A nanobody against peptidyl-tRNA hydrolase

The chemical problem at this site was to cover greasy side chains while accommodating the charges among them. On the target, a short helix placed methionine and isoleucine beside lysine and aspartate, and the adjoining loop offered exposed backbone next to hydrophobic strand residues.

Target sequence: MVVGNQLNGIQYQLNGSQLNATVLGGAGLIMFILRRRVRPFVTMPTGECKLVILVRTDLNMTKGKAAAQCCHAVLETYKQATRNYPEMVQRWEDLGQPKITLKVESDAELGELVSKARKAGLAAQAIRDAGRTQLIPGTRTVAAIGPGPAKMIDIITGHLKLY

Starting nanobody: EVQLVESGGGLVQPGGSLRLSCAASGGSISDDPIGWFRQAPGKEREFVAAISVDVGLTAYADSVKGRFTISADNSKNTAYLQMNSLKPEDTAVYYCAKWDMFHNYDWGQGTLVTVSS

Backbone model:
Amino acid sequence: MVVGNQLNGIQYQLNGSQLNATVLGGAGLIMFILRRRVRPFVTMPTGECKLVILVRTDLNMTKGKAAAQCCHAVLETYKQATRNYPEMVQRWEDLGQPKITLKVESDAELGELVSKARKAGLAAQAIRDAGRTQLIPGTRTVAAIGPGPAKMIDIITGHLKLY
Amino acid sequence: EVQLVESGGGLVQPGGSLRLSCAASGGSISDDPIGWFRQAPGKEREFVAAISVDVGLTAYADSVKGRFTISADNSKNTAYLQMNSLKPEDTAVYYCAKWDMFHNYDWGQGTLVTVSS
Repeated sequence: MVVGNQLNGIQYQLNGSQLNATVLGGAGLIMFILRRRVRPFVTMPTGECKLVILVRTDLNMTKGKAAAQCCHAVLETYKQATRNYPEMVQRWEDLGQPKITLKVESDAELGELVSKARKAGLAAQAIRDAGRTQLIPGTRTVAAIGPGPAKMIDIITGHLKLY
Repeated sequence: EVQLVESGGGLVQPGGSLRLSCAASGGSISDDPIGWFRQAPGKEREFVAAISVDVGLTAYADSVKGRFTISADNSKNTAYLQMNSLKPEDTAVYYCAKWDMFHNYDWGQGTLVTVSS
């Protein structure tokens, strides 16, 4: 026995589930999910892509500590970028995952560059130390920006010296 | 192998203005970012401004923000730095630079800007 109102009710309930998400103030969540799945904010990647890592040299981290923190930054930024910009990540991987490490000389400089990158629509993550080494707990040590269009990343960080 | 040639440097009074030019040859200014660095006597070279023509973005050092404006003319393959409200602290040799995604730089020869009363 097929109930036509139930089929219409299912459409309204399916639309109502979509409408319920919208009605329940889920419009921002729905737009976030759609944006995450479909839309990188940056231009579709038709050119070179890269990821950059910002290393605070003022902290005088040991080589091993700095290397481990860089790995953390890439991993966390990769997770973010995979969720938000999967097509950009795929292109970056196809290009061989180009990445470089750059010097920054302060927490303020690192924070400003991460903020500029996020405002430009790039994935960016700063890594905070847990305080189990020579650093104060919560110290920002490194950050990663990207993967993203090399030209956009270069306007933000291109002036920095290689680490 | 991009060649960059700066011009427009000179002596100017505090509060004055200058426009620097950087003519590029051997490559397009739209391929990679192009910009300006400066080096004052006894100091390290510091970033001033950059433009990425292809994506339409600019960046400025905090010390020049609001006073300097970078622009480009693709038809002339030339970048410009308009420097307004000049201060004695702006006295430096100004270098045009163009760089690729791995931070390989091509540098100009530099043009001297002196801001003195």

Nothing was measured in a laboratory: every structure and every outcome came from computational prediction. Numbering ran sequentially along each chain, without an antibody scheme. Each variant was built on, and compared with, the best design so far, called the parent.

1. The first variant combined S52→D, V55→N and L57→I in CDR2. S52 had rested against target I155, V55 had grazed target K151, and L57 had covered target M152 and I155. Together they made for a much worse predicted binder, with no reliable pose. Added polarity beside a greasy patch may have hurt, but the three effects could not be separated.

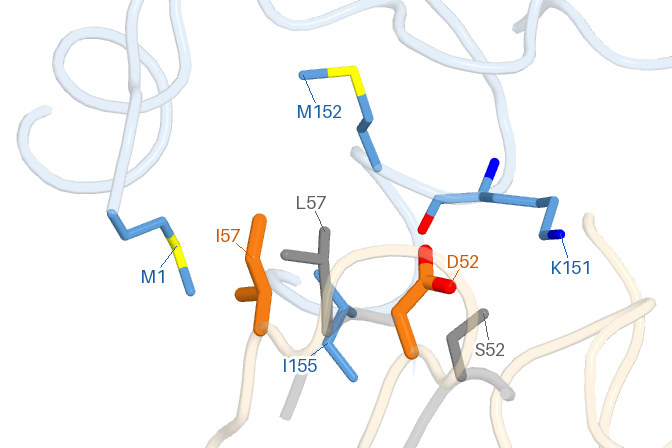
L57→I and S52→D near target K151, M152 and I155, with old side chains gray, new ones orange and target residues blue. These views use one predicted model apiece and draw its polar contacts as dashes; some don't hold up in repeat predictions, and the text doesn't count them.

2. Next came S52→R alone, replacing the serine against target I155. With arginine in place, predicted binding was far weaker, and the complex could not be modelled with confidence. A positive charge beside target I155 and K151 was probably unwelcome.

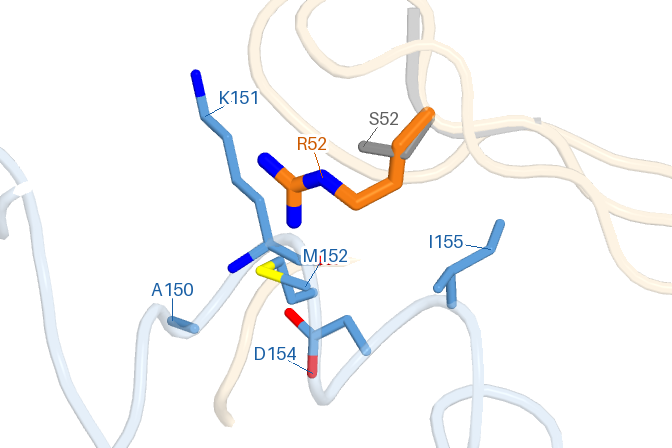
S52→R laid onto the parent's pose, with target K151, D154 and I155.

3. F102→Y added a hydroxyl to a CDR3 ring that had leaned on target P98. Compared with the parent, predicted binding was about level, so the parent stayed. The tyrosine only brushed target P98, I100 and L162, and its hydroxyl apparently added nothing useful.

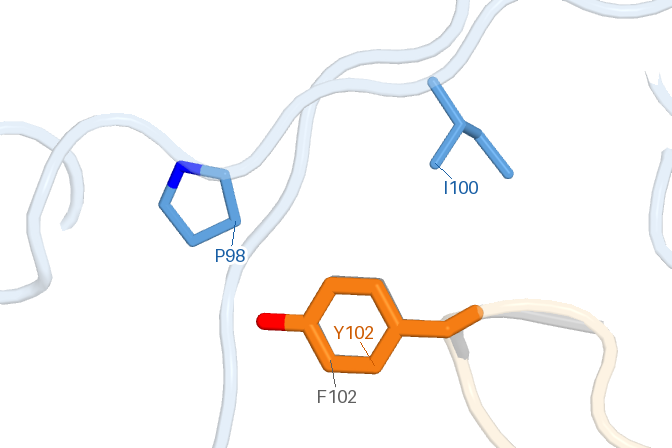
F102→Y beside target P98 and I100.

4. A59→P in CDR2 came with M101→E and Y105→D in CDR3. A59 had skimmed target I155. M101 had contacted target E48, K50, P98 and A150, with a backbone hydrogen bond to K50, while Y105 had bonded to the backbone of target G158. The target was predicted to be engaged far less well, and no dependable pose emerged. Acids near target E48 and D154, or a constraining proline, could have been responsible.

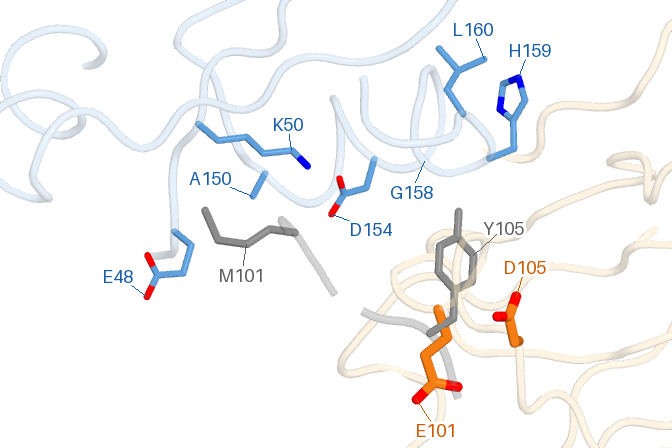
M101→E and Y105→D laid onto the parent's pose, with target E48, K50, D154 and G158.

5. This variant joined S30→D, A50→L and H103→A. In CDR1, the S30 backbone had bonded to target K151; in CDR2, A50 had grazed target I155. H103 in CDR3 had nestled among target I100, L102, G158 and L162 and bonded to the L160 backbone. The set gave a much poorer predicted binder without a trustworthy pose. Emptying the histidine's pocket was a plausible cause, though it was not isolated.

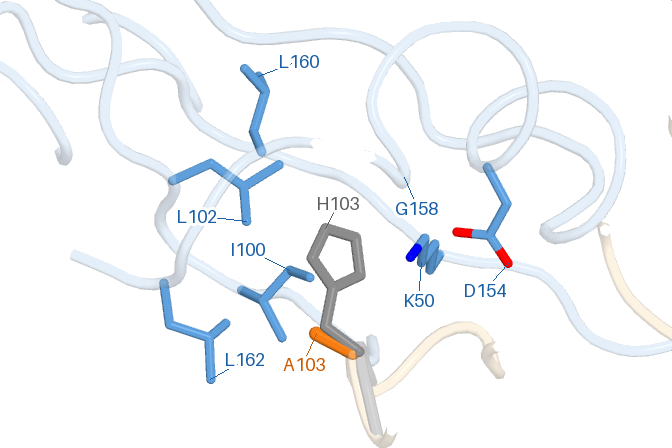
H103→A laid onto the parent's pose, with target I100, L102, L160 and L162.

6. D31→Y replaced a CDR1 aspartate whose backbone had hydrogen-bonded to target K151. With tyrosine there, the nanobody was expected to bind worse, and its placement became uncertain. A backbone bond did not explain this side-chain preference, although losing a negative charge near the lysine may have mattered.

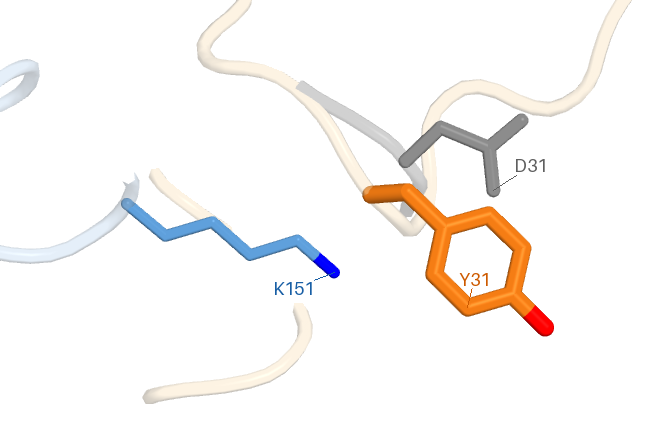
D31→Y laid onto the parent's pose, beside target K151.

7. S52→Y put an aromatic ring where serine had met target I155. Set against the parent, predicted binding came out about equal, and the parent was retained. The tyrosine lay against target D154 and I155 and bonded to their backbones. Meanwhile binder P33 lost target D154 and binder E44 approached target E105, so gains and costs may have cancelled.

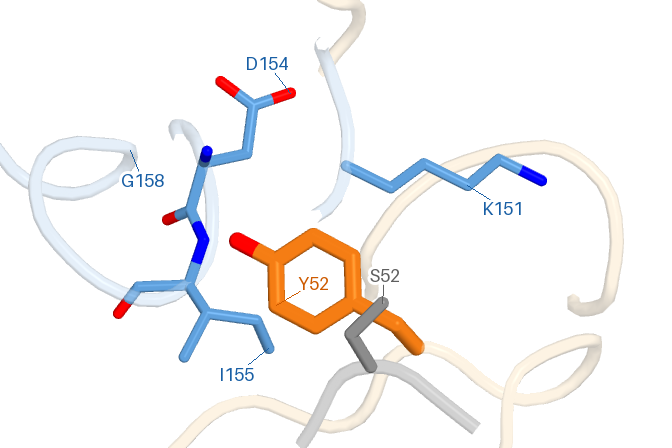
S52→Y with target K151, D154, I155 and G158.

8. V55→L lengthened a CDR2 side chain that had only just reached target K151. The target was predicted to be engaged better, and this variant became the parent. Leucine settled against target K151 and M152, probably because its extra reach let it cover the lysine's hydrocarbon stem and the methionine.

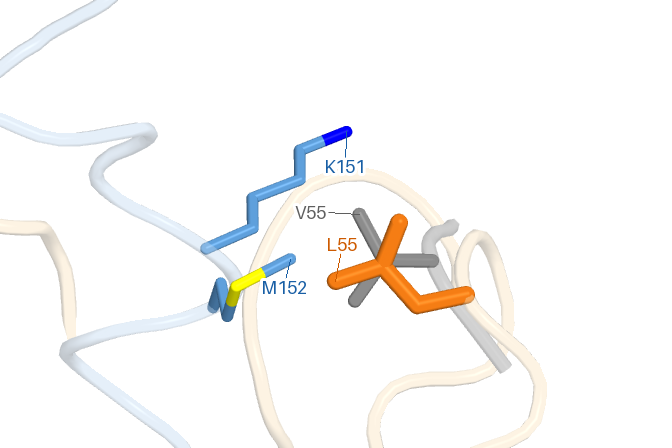
V55→L beside target K151 and M152.

9. S52→L replaced a serine that now lightly touched target K151 and I155. It made for a far worse predicted binder, with no credible pose. Size alone was an unlikely reason, since tyrosine had been tolerated; the branched leucine may have fitted badly among these particular neighbours.

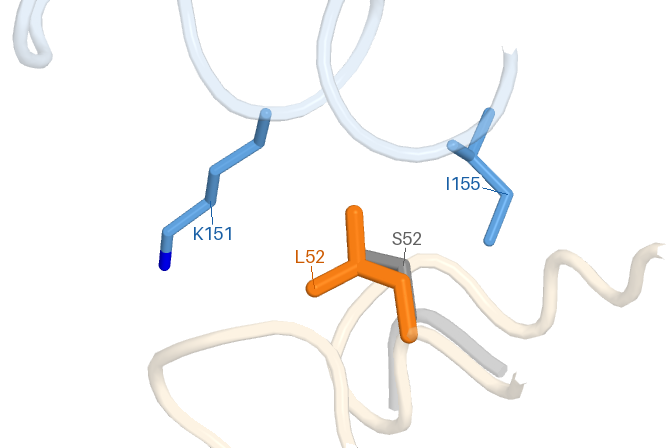
S52→L beside target K151 and I155.

10. S52→L returned, accompanied by S28→A and P33→V in CDR1. S28 had made no lasting contact, P33 had rested on target D154, and S52 had grazed target K151 and I155. With all three in place, predicted binding improved, and they were carried forward. V33 covered target D154 and I155, L52 met K151, and binder W99 gained a bond to the target G158 backbone, although binder L55 lost its packing. Since leucine alone had fared badly, the CDR1 changes evidently altered its effect. V33 was the likelier contributor, as A28 stayed clear of the target, but neither was tested separately.

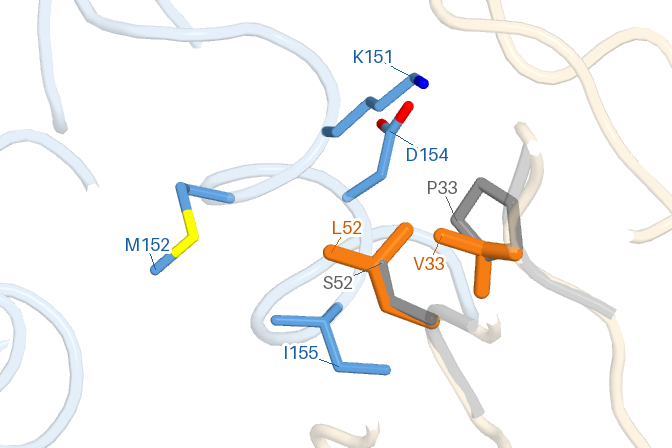
P33→V and S52→L with target K151, M152, D154 and I155.

11. L57→K put a charge on the CDR2 position that had covered target M152. Relative to the parent, predicted binding fell sharply. Lysine still lay against M152, so the contact itself survived; the likely cost was a positive charge on a greasy patch near target K151.

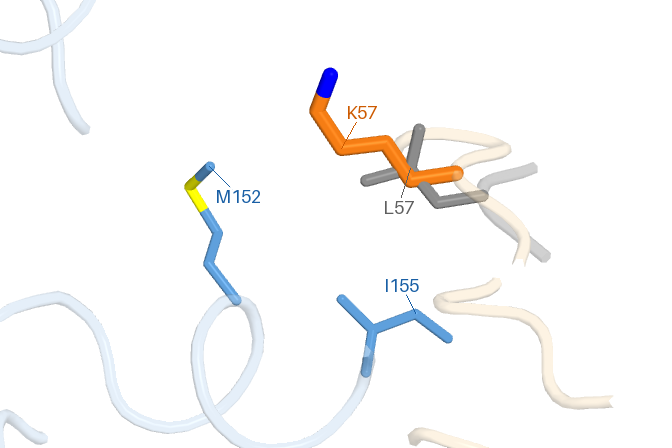
L57→K beside target M152 and I155.

12. L55→I, F102→L and Y105→W were made together. L55 had been skimming target M152, F102 had leaned on target P98, and Y105 had bonded to the target G158 backbone. The target was predicted to be held far more weakly, with no convincing pose. All three replacements were hydrophobic, suggesting that shape mattered, but no single one could be blamed.

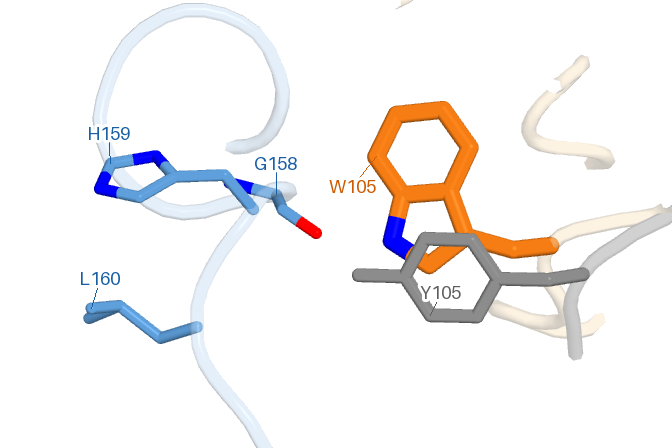
Y105→W laid onto the parent's pose, with target G158, H159 and L160.

13. I51→P changed a CDR2 residue that had only brushed target I155. It yielded a worse predicted binder. Proline made no lasting contact and the pose shifted: binder D31, V33 and F37 lost their contacts with target K151, D154 and H159, respectively, while V33 picked up K151 and binder F47 met target I10. Proline probably distorted the backbone supporting CDR2.

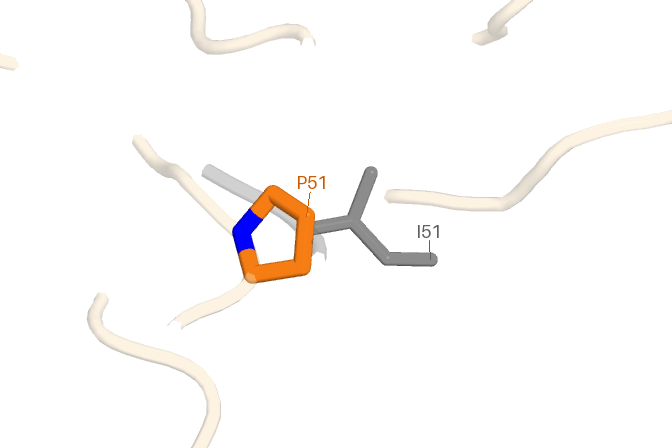
I51→P with the old binder laid onto the new pose and no target residue close enough to be drawn.

14. Y105→K replaced the tyrosine that had bonded to the target G158 backbone. With lysine in place, binding was predicted to strengthen, and this became the parent. K105 only grazed target G158 and L160, but the pose moved. Binder V33 gained target K151, W99 gained target D154, and binder D62 left the like-charged target E112, while the D31 and F37 contacts were lost. The benefit seemed to come from this reseating.

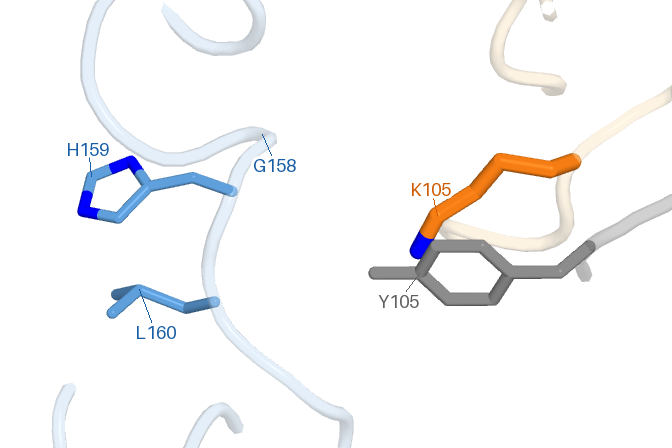
Y105→K beside target G158, H159 and L160.

15. V33→P, D54→E and H103→N came together. V33 had covered target K151, D154 and I155, D54 in CDR2 had no stable contact, and H103 had filled its pocket by target I100 and L102. Against the parent, predicted binding was much weaker. In a shifted pose, E54 formed a salt bridge with target K151, and N103 bonded to the backbones of target T157, G158 and L160. However, N103 missed I100, P33 kept only D154, and binder D32 and L57 lost target K151 and M152, respectively. The new polar bonds apparently could not repay these losses, and restoring P33 beside L52 may also have hurt.

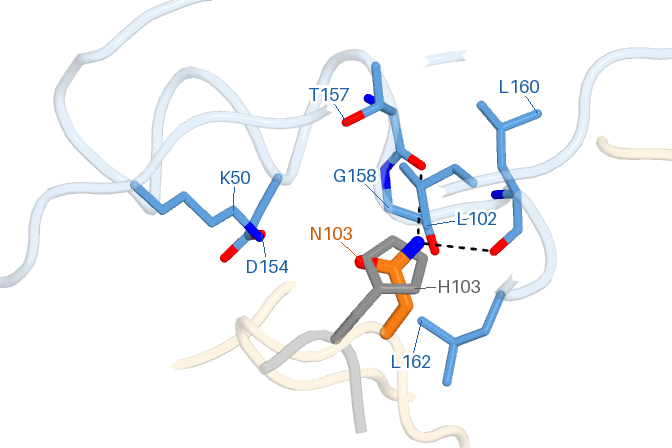
H103→N with target L102, T157, G158, L160 and L162.

16. H103→Y enlarged the residue that had sat among target I100, L102, G158 and L162 and bonded to the L160 backbone. Predicted engagement of the target dropped steeply. Tyrosine bonded to target D154 and T157 but gave up I100, L162 and L160. The pose shifted, costing binder W99 its bond to target G158 and bringing like charges together. The larger ring probably could not sit as histidine had.

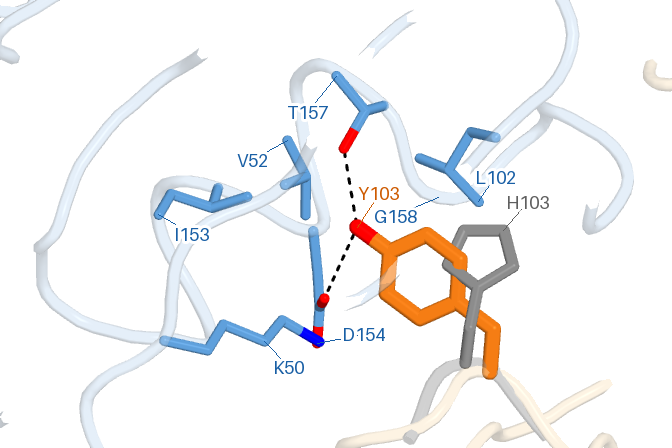
H103→Y with target K50, L102, D154, T157 and G158.

The best design was variant 14, carrying S28→A, P33→V, S52→L, V55→L and Y105→K. It was predicted to bind far better than the start, with a confidently modelled interface.

Final nanobody: EVQLVESGGGLVQPGGSLRLSCAASGGAISDDVIGWFRQAPGKEREFVAAILVDLGLTAYADSVKGRFTISADNSKNTAYLQMNSLKPEDTAVYYCAKWDMFHNKDWGQGTLVTVSS

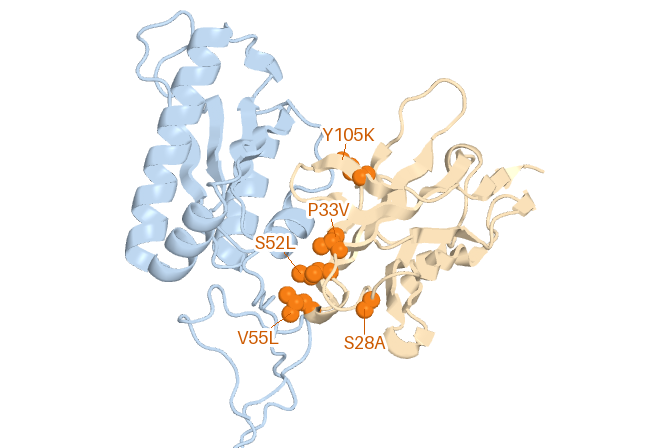
The final complex, with the target pale blue, the binder pale orange and side chains differing from the start as orange spheres.

What the predictions favored was hydrophobic cover of the target helix: binder V33 and L52 over K151 and I155, and L57 on M152. Leucine at 52 helped only in company with the CDR1 changes, while leucine at 55 helped when introduced but later lost its packing. In CDR3, the models favored histidine at 103, fitting among target I100, L102 and L162 and bonding to the L160 backbone. Binder W99 held target D154 and G158, with M101 and an aromatic 102 around target P98 and I100, and lysine was preferred to tyrosine at 105. Binder D32 and E44 paired with target K151 and K161, and binder F47 covered target H159.

The predictions argued against arginine at 52, lysine at 57, tyrosine at 31 or 103, and proline at 51. Extra hydrogen bonds did not raise predicted binding where they came at the expense of existing packing.